# Mutating a nanobody against a Sinorhizobium BON domain protein

The starting design was a 124-residue nanobody that sat across a helix and a neighbouring strand of its target, a BON domain-containing protein from Sinorhizobium.

Target sequence: MSDTSNIFHVFPKKTKKRSEEPDIETAVTQALSSTGALDASYVFVTADGAEVTLAGWVHTRREIATAIDIACSVSGVRAVRNELSLD

Starting nanobody: QVQLVESGGGLVQPGGSLRLSCAASGFTFSDYGVGWFRQDPGKEREFVAALSAGLDITAYADSVKGRFTISRDNAKNTLYLQMNNPKPEDTAVYYCARVDRHWIAISDDFYDYWGQGTQVTVSS

Predicted complex (target, then binder):
């Protein structure tokens, strides 16, 4: 019997594997990148469950509004915190 | 004492317009985000629009984008919903609510104080 499996771990995890279902952070990031309505190059998305924070920089105040609107439209998002700045 | 009181509801014809108001008192209005929700009898409350504290950042339900506009007048402590081109499916009781300054929130459980609602009926 080998004991090499005693790495620290994480146990139990039930991770869902999947991937066919992206988490909210990834889904919001993809929605922002695919829109064409703003330059999302410096927008960073983090999520804590269904609560999303948008941080980073955009070029105009209209782009802040567009980014928030897009994030709010992604399935599963319950609230968005705006931490975007203008570049 | 925090209060939110909606007004301006009523009967409107499709393609017309109606403006709802929500008078706020008992708190520093400009420090809070605000939102509009609506509910048909027997259904869950549905998000309509939200407006941030500061910067006037808005979010809208897809079903009302391009037709409804949320706005606020901080000097009058009043939130508005301008309803242009209403449709029969917009018939509902409309509620205003407030949320902590950090959020633009789509889920109603983020909102801590609510008005009593005002009925909007869009005739066919």
């Amino acid at each position: 019997m080998s004991d090499t499996s005693n790495i620290f771990h994480v146990f139990p995890k039930k991770t869902k594997k999947r991937s066919e279902e992206p988490d909210i952070e990834t889904a919001v990031t993809q929605a922002l990148s695919s829109t064409g309505a703003l330059d999302a190059s410096y927008v960073f998305v983090t999520a804590d469950g269904a609560e999303v924070t948008l941080a980073g920089w955009v070029h105009t105040r209209r782009e802040i509004a567009t980014a928030i609107d897009i994030a709010c439209s992604v399935s599963g998002v319950r609230a968005v915190r705006n931490e975007l700045s203008l570049d | 004492q925090v209060q939110l009181v909606e007004s301006g509801g009523g009967l409107v014809q499709p393609g017309g317009s109606l403006r709802l108001s929500c008078a706020a008192s008992g708190f520093t209005f400009s420090d809070y985000g605000v939102g509009w929700f609506r509910q048909d009898p027997g259904k869950e409350r549905e998000f309509v629009a939200a407006l941030s504290a500061g910067l006037d950042i808005t979010a809208y339900a897809d079903s009302v984008k391009g037709r409804f506009t949320i706005s606020r007048d901080n000097a009058k402590n009043t939130l508005y919903l301008q309803m242009n081109n209403p449709k029969p499916e917009d018939t509902a009781v409309y509620y205003c609510a407030r949320v902590d300054r950090h959020w633009i929130a789509i889920s109603d459980d983020f909102y801590d104080y609510w008005g009593q609602g005002t009925q909007v009926t869009v005739s066919s």

Numbering runs sequentially along each chain, without an antibody scheme. CDR2 lay against the target helix from Arg61 to Cys72, and framework Lys65 reached the same helix at Asp69 and Ser73. CDR3 ran alongside target residues Arg78 to Arg81, pairing with them through backbone hydrogen bonds.

All structures and outcomes here are computed predictions, with no experimental testing behind them. Each mutant was made from the running best and compared with it.

## Ile104→Leu

Ile104 in CDR3 rested on target Ile68 and shared a backbone hydrogen bond with Val80. The mutant scored far below the starting design and could not be placed reliably on the target. Leucine has the same size but branches further out, so shape, or isoleucine's preference for an extended backbone, probably mattered.

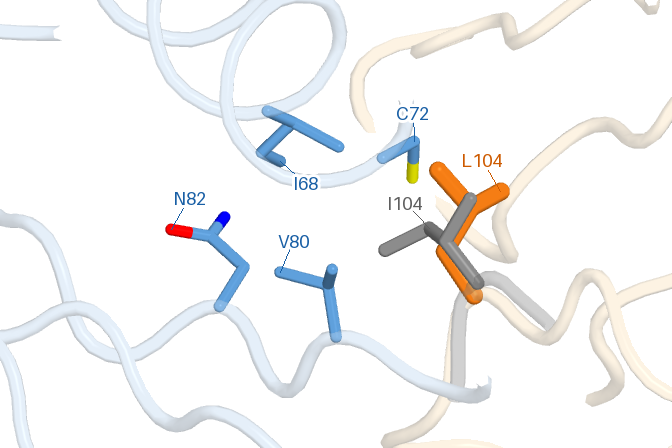
Ile104→Leu is shown with the old side chain in gray, the new one in orange, and target Ile68, Cys72, Val80 and Asn82 in blue. Throughout, dashed lines are the polar contacts of just the one model drawn; the text follows the consensus of the predictions, so the two can differ.

## Ile57→Phe

Ile57 in CDR2 lay against Ile64, Ala65 and Ile68 of the target helix. Phenylalanine was predicted to boost binding greatly, and this mutant became the running best. The ring kept those contacts and added target Arg61, probably covering the helix's nonpolar face more fully.

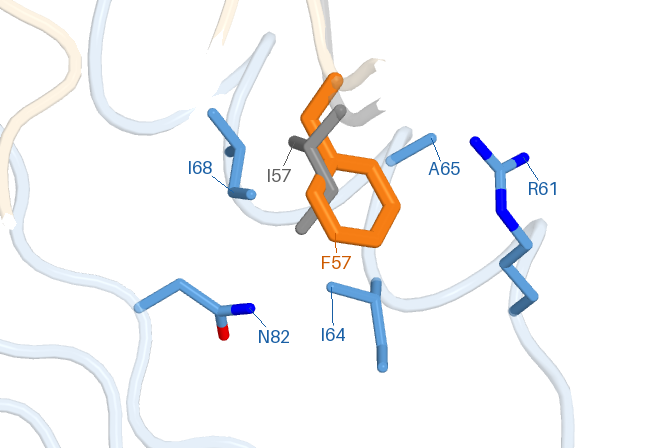
Ile57→Phe is shown with target Arg61, Ile64, Ala65 and Ile68.

## Ile106→Leu + Asp112→Asn

In CDR3, Ile106 touched target Cys72 and Arg78 and paired with the latter's backbone, while Asp112 had no lasting target contact. The double mutant ranked far lower. Leu106 kept the same interactions and Asn112 stayed off the target, so the contacts did not explain the drop.

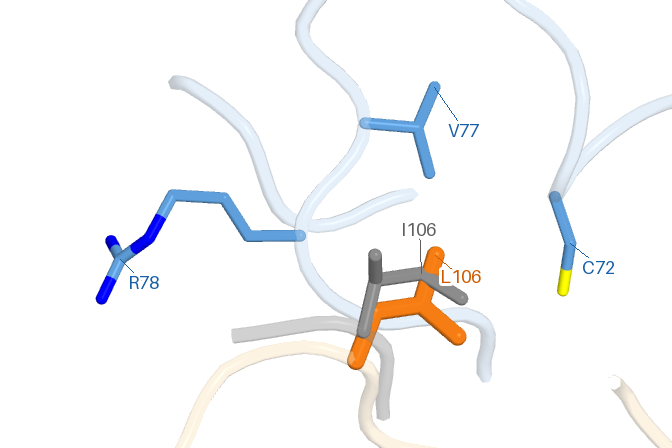
Ile106→Leu appears beside target Cys72, Val77 and Arg78.

## His102→Asp + Trp103→Tyr

His102 in CDR3 leaned on target Arg81, and its neighbour Trp103 covered target Glu51, Ala79, Val80 and Arg81. Together, the mutations scored far below the running best. No dependable binding pose emerged, and this mutant alone could not separate the added charge from the smaller ring.

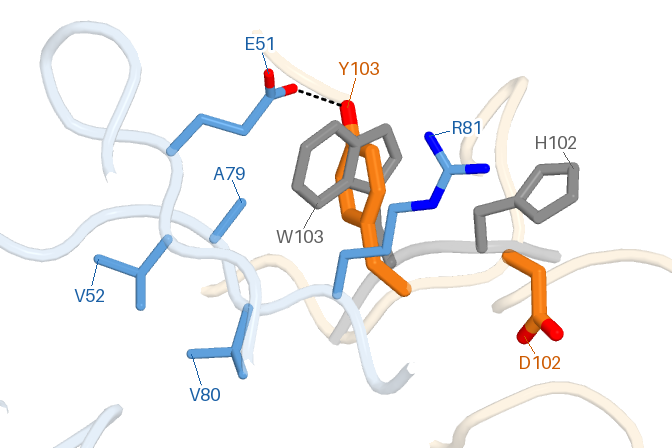
His102→Asp and Trp103→Tyr appear with target Glu51, Ala79, Val80 and Arg81.

## Phe57→Trp + Asp109→Glu

The binder's Phe57 covered the target helix, while Asp109 in CDR3 formed a salt bridge with target Arg78. This pair ranked far lower, and its placement was uncertain. Both mutations enlarged a side chain while keeping its character, so either might have spoiled a close fit.

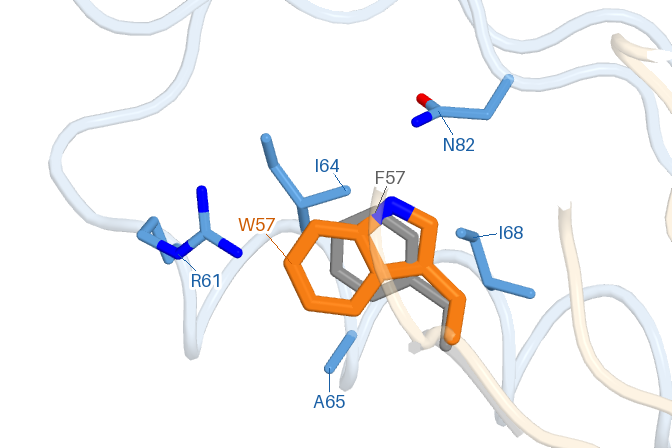
Phe57→Trp is drawn against target Arg61, Ile64, Ala65 and Ile68.

## His102→Asp

Here the binder's His102, which touched target Arg81, was changed alone. Aspartate was predicted to diminish binding sharply, leaving no convincing pose. An acid near arginine looks attractive, but the histidine ring may have supplied packing that a short carboxylate could not.

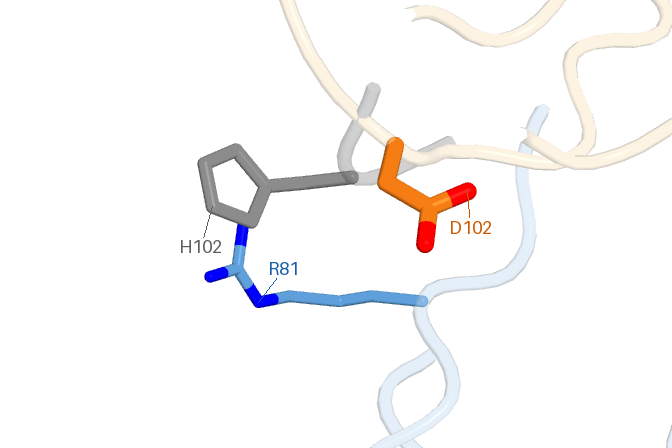
His102→Asp is shown next to target Arg81.

## Ser107→Met + Phe110→His

Ser107 in CDR3 held target Arg78 through packing, backbone pairing and a further hydrogen bond, and Phe110 lay against target Glu51, Arg78 and Ala79. The mutant scored far below the running best and had no well-defined position. Losing the small hydroxyl side chain, the nonpolar ring or both may have disrupted the fit around Arg78.

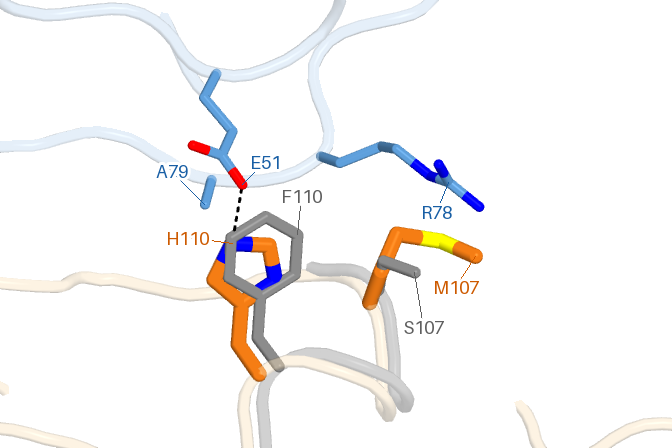
Ser107→Met and Phe110→His are drawn with target Glu51, Arg78 and Ala79.

## Phe110→Tyr

This mutation added a hydroxyl to the binder ring that touched target Glu51, Arg78 and Ala79. It ranked about level with the running best and was not kept. Tyr110 retained the packing and hydrogen-bonded to Glu51, a gain perhaps cancelled by the cost of taking both polar groups out of water.

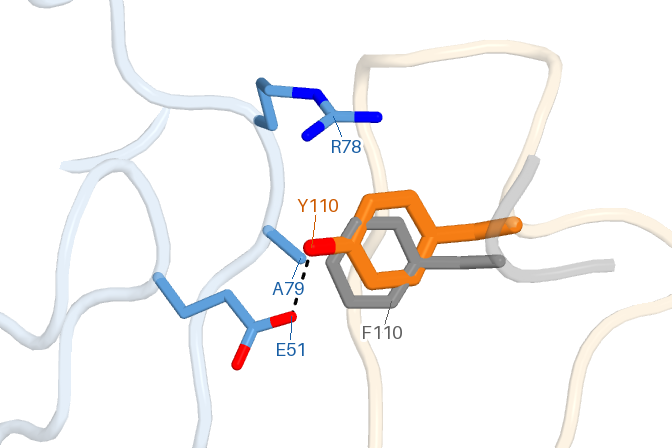
Phe110→Tyr appears beside target Glu51, Arg78 and Ala79.

## Trp103→Tyr

The binder's Trp103, spanning target Glu51, Ala79, Val80 and Arg81, was now mutated on its own. The mutant ranked lower. Tyr103 gained a hydrogen bond to Glu51 but lost touch with Val80, suggesting that tryptophan's broad surface was worth more than the polar contact.

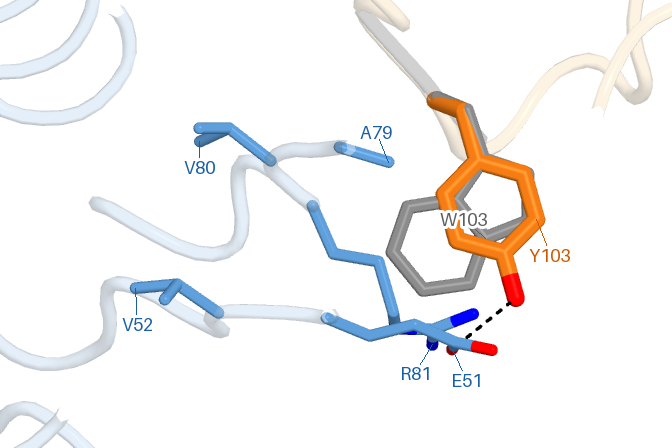
Trp103→Tyr is shown with target Glu51, Ala79, Val80 and Arg81.

## Asp109→Lys

Asp109 was the binder's salt-bridge partner for target Arg78. With lysine there, the design scored far below the running best. Lys109 made no stable target contact, and the charge reversal probably replaced attraction with repulsion.

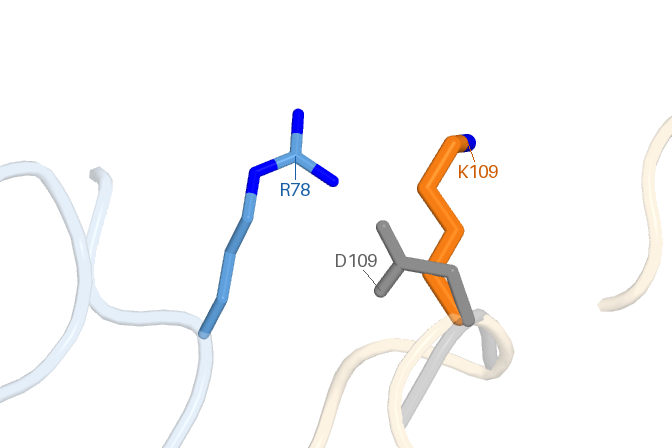
Asp109→Lys is drawn near target Arg78.

## Leu55→Glu + Ile106→Leu

Leu55 in CDR2 only grazed target Arg61 in the running best, while Ile106 in CDR3 contacted target Cys72 and Arg78. The pair scored above that design, and both mutations were carried forward.

Glu55 had no persistent contact and Leu106 preserved the old ones, so the contacts gave no clear reason, although a negative charge near Arg61 may have helped. Because Leu106 was acceptable here, Asp112→Asn became the likelier cause of the earlier drop, though it was never tested alone.

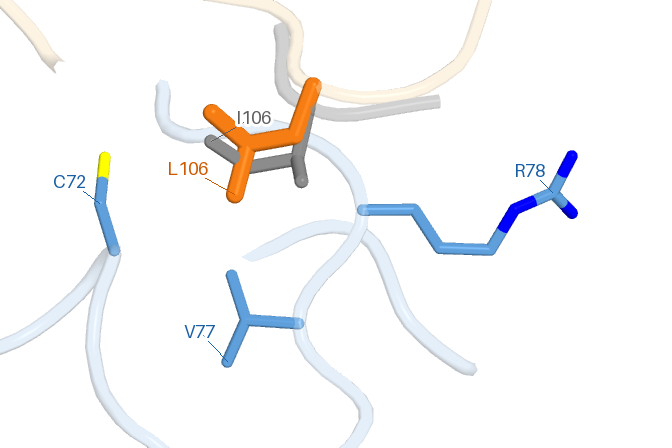
Ile106→Leu is shown with target Cys72, Val77 and Arg78.

## Thr58→Asn + Phe110→Ile

Thr58 in CDR2 brushed target Ile68, and Phe110 in CDR3 covered target Glu51, Arg78 and Ala79. This combination was predicted to diminish binding greatly. Asn58 still brushed Ile68, but Ile110 reached only Arg78. Lost ring packing was a plausible cause, although a contribution from Asn58 could not be excluded.

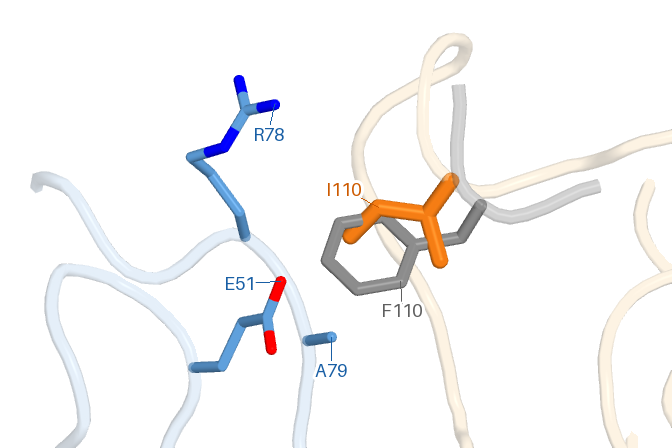
Phe110→Ile appears with target Glu51, Arg78 and Ala79.

## Ala105→Trp

Ala105 in CDR3 made only light contact with target Arg78 and Ala79. The tryptophan mutant ranked far lower and gave no trustworthy pose. Both adjacent binder residues paired with the target backbone, so a bulky group between them may have forced the chains apart.

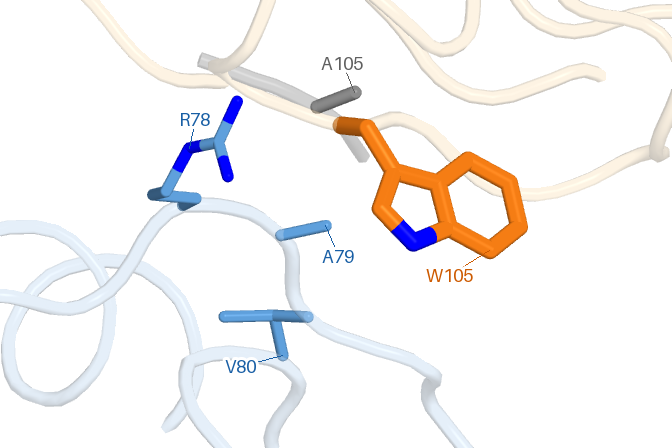
Ala105→Trp is laid onto the earlier design's pose, beside target Arg78, Ala79 and Val80.

## Ile104→Phe

The binder's Ile104, which touched target Ile68 and paired with Val80, was given an aromatic side chain. The mutant scored far below the running best, with its placement unresolved. Taken with the leucine result, this suggested that the site needed isoleucine's branched shape as well as its hydrophobicity.

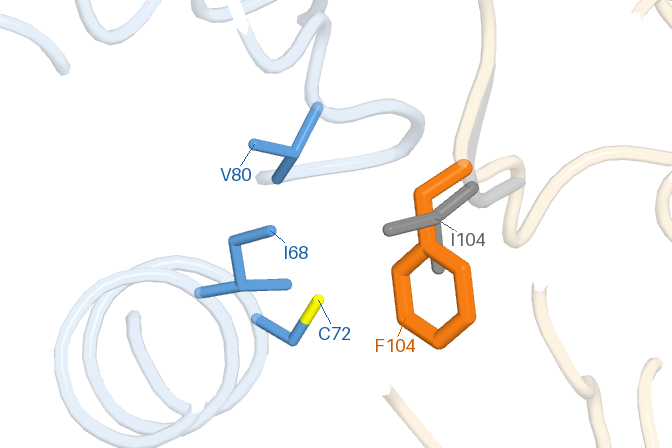
Ile104→Phe is drawn with target Ile68, Cys72 and Val80.

## Phe29→Ile + Asp56→Gly

Phe29 in CDR1 had no regular target contact, and Asp56 in CDR2 just reached target Arg61. The mutant ranked higher and became the running best. Neither new residue gained contacts, but the binder's Glu55 acquired a backbone hydrogen bond to Arg61. Glycine's flexibility may have let the loop settle, though Ile29 could also have contributed.

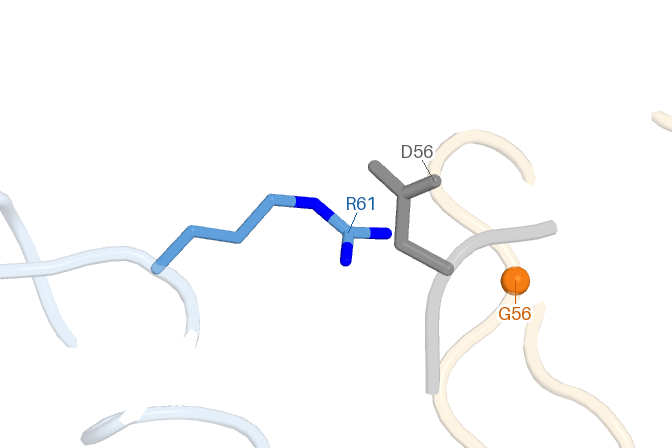
Asp56→Gly appears next to target Arg61.

## Phe57→Arg

Phe57 in CDR2 lay across target Arg61, Ile64, Ala65 and Ile68. Arginine was predicted to diminish binding severely. It touched only Ile64 and Ile68, and the backbone hydrogen bond between binder Glu55 and target Arg61 disappeared. A positive charge probably suited neither the nonpolar patch nor the nearby arginine.

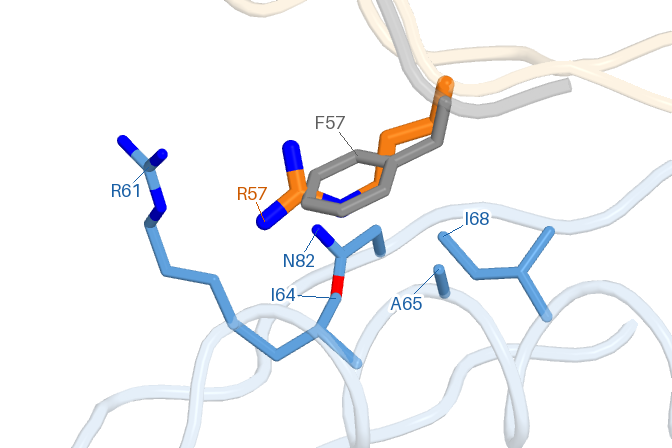
Phe57→Arg is shown against target Arg61, Ile64, Ala65 and Ile68.

## The overall best design

The best design carried Phe29→Ile + Leu55→Glu + Asp56→Gly + Ile57→Phe + Ile106→Leu and ranked far higher than the start. Its interface was confidently predicted and included a salt bridge from binder Glu55 to target Arg61.

Final nanobody: QVQLVESGGGLVQPGGSLRLSCAASGFTISDYGVGWFRQDPGKEREFVAALSAGEGFTAYADSVKGRFTISRDNAKNTLYLQMNNPKPEDTAVYYCARVDRHWIALSDDFYDYWGQGTQVTVSS

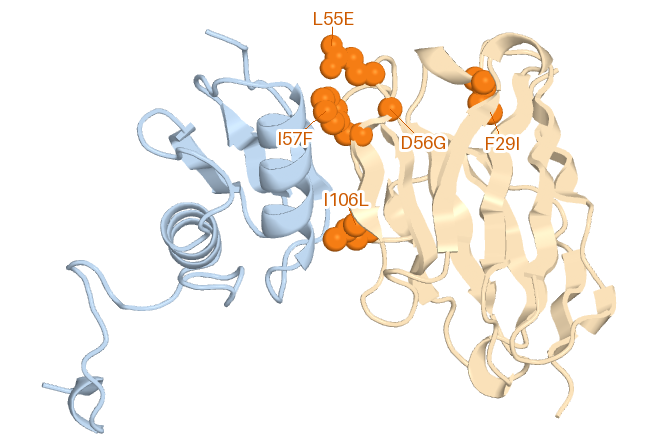
The whole final complex is shown with the target in pale blue, the binder in pale orange, and side chains that differ from the start as orange spheres.

## What this target wants from a binder

On the target helix, the predictions favored phenylalanine at binder position 57, the only mutation that improved the design on its own. Glu55 and Gly56 near target Arg61 also appeared suitable, though each arrived with another mutation. Binder Ala59 and Lys65 contacted the helix too, but were never varied.

Along the target strand and adjoining loop, the predictions favored keeping CDR3 nearly intact: histidine at 102, a broad tryptophan at 103, isoleucine at 104, a small residue at 105, and isoleucine or leucine at 106. Around target Arg78, they favored binder Ser107 with its hydrogen bonds, an acidic Asp109, and phenylalanine or tyrosine at 110.

They argued against positive charge at binder positions 57 and 109, aspartate at 102, reshaping 104 and adding bulk at 105. Good packing appeared to matter more than an extra hydrogen bond to target Glu51.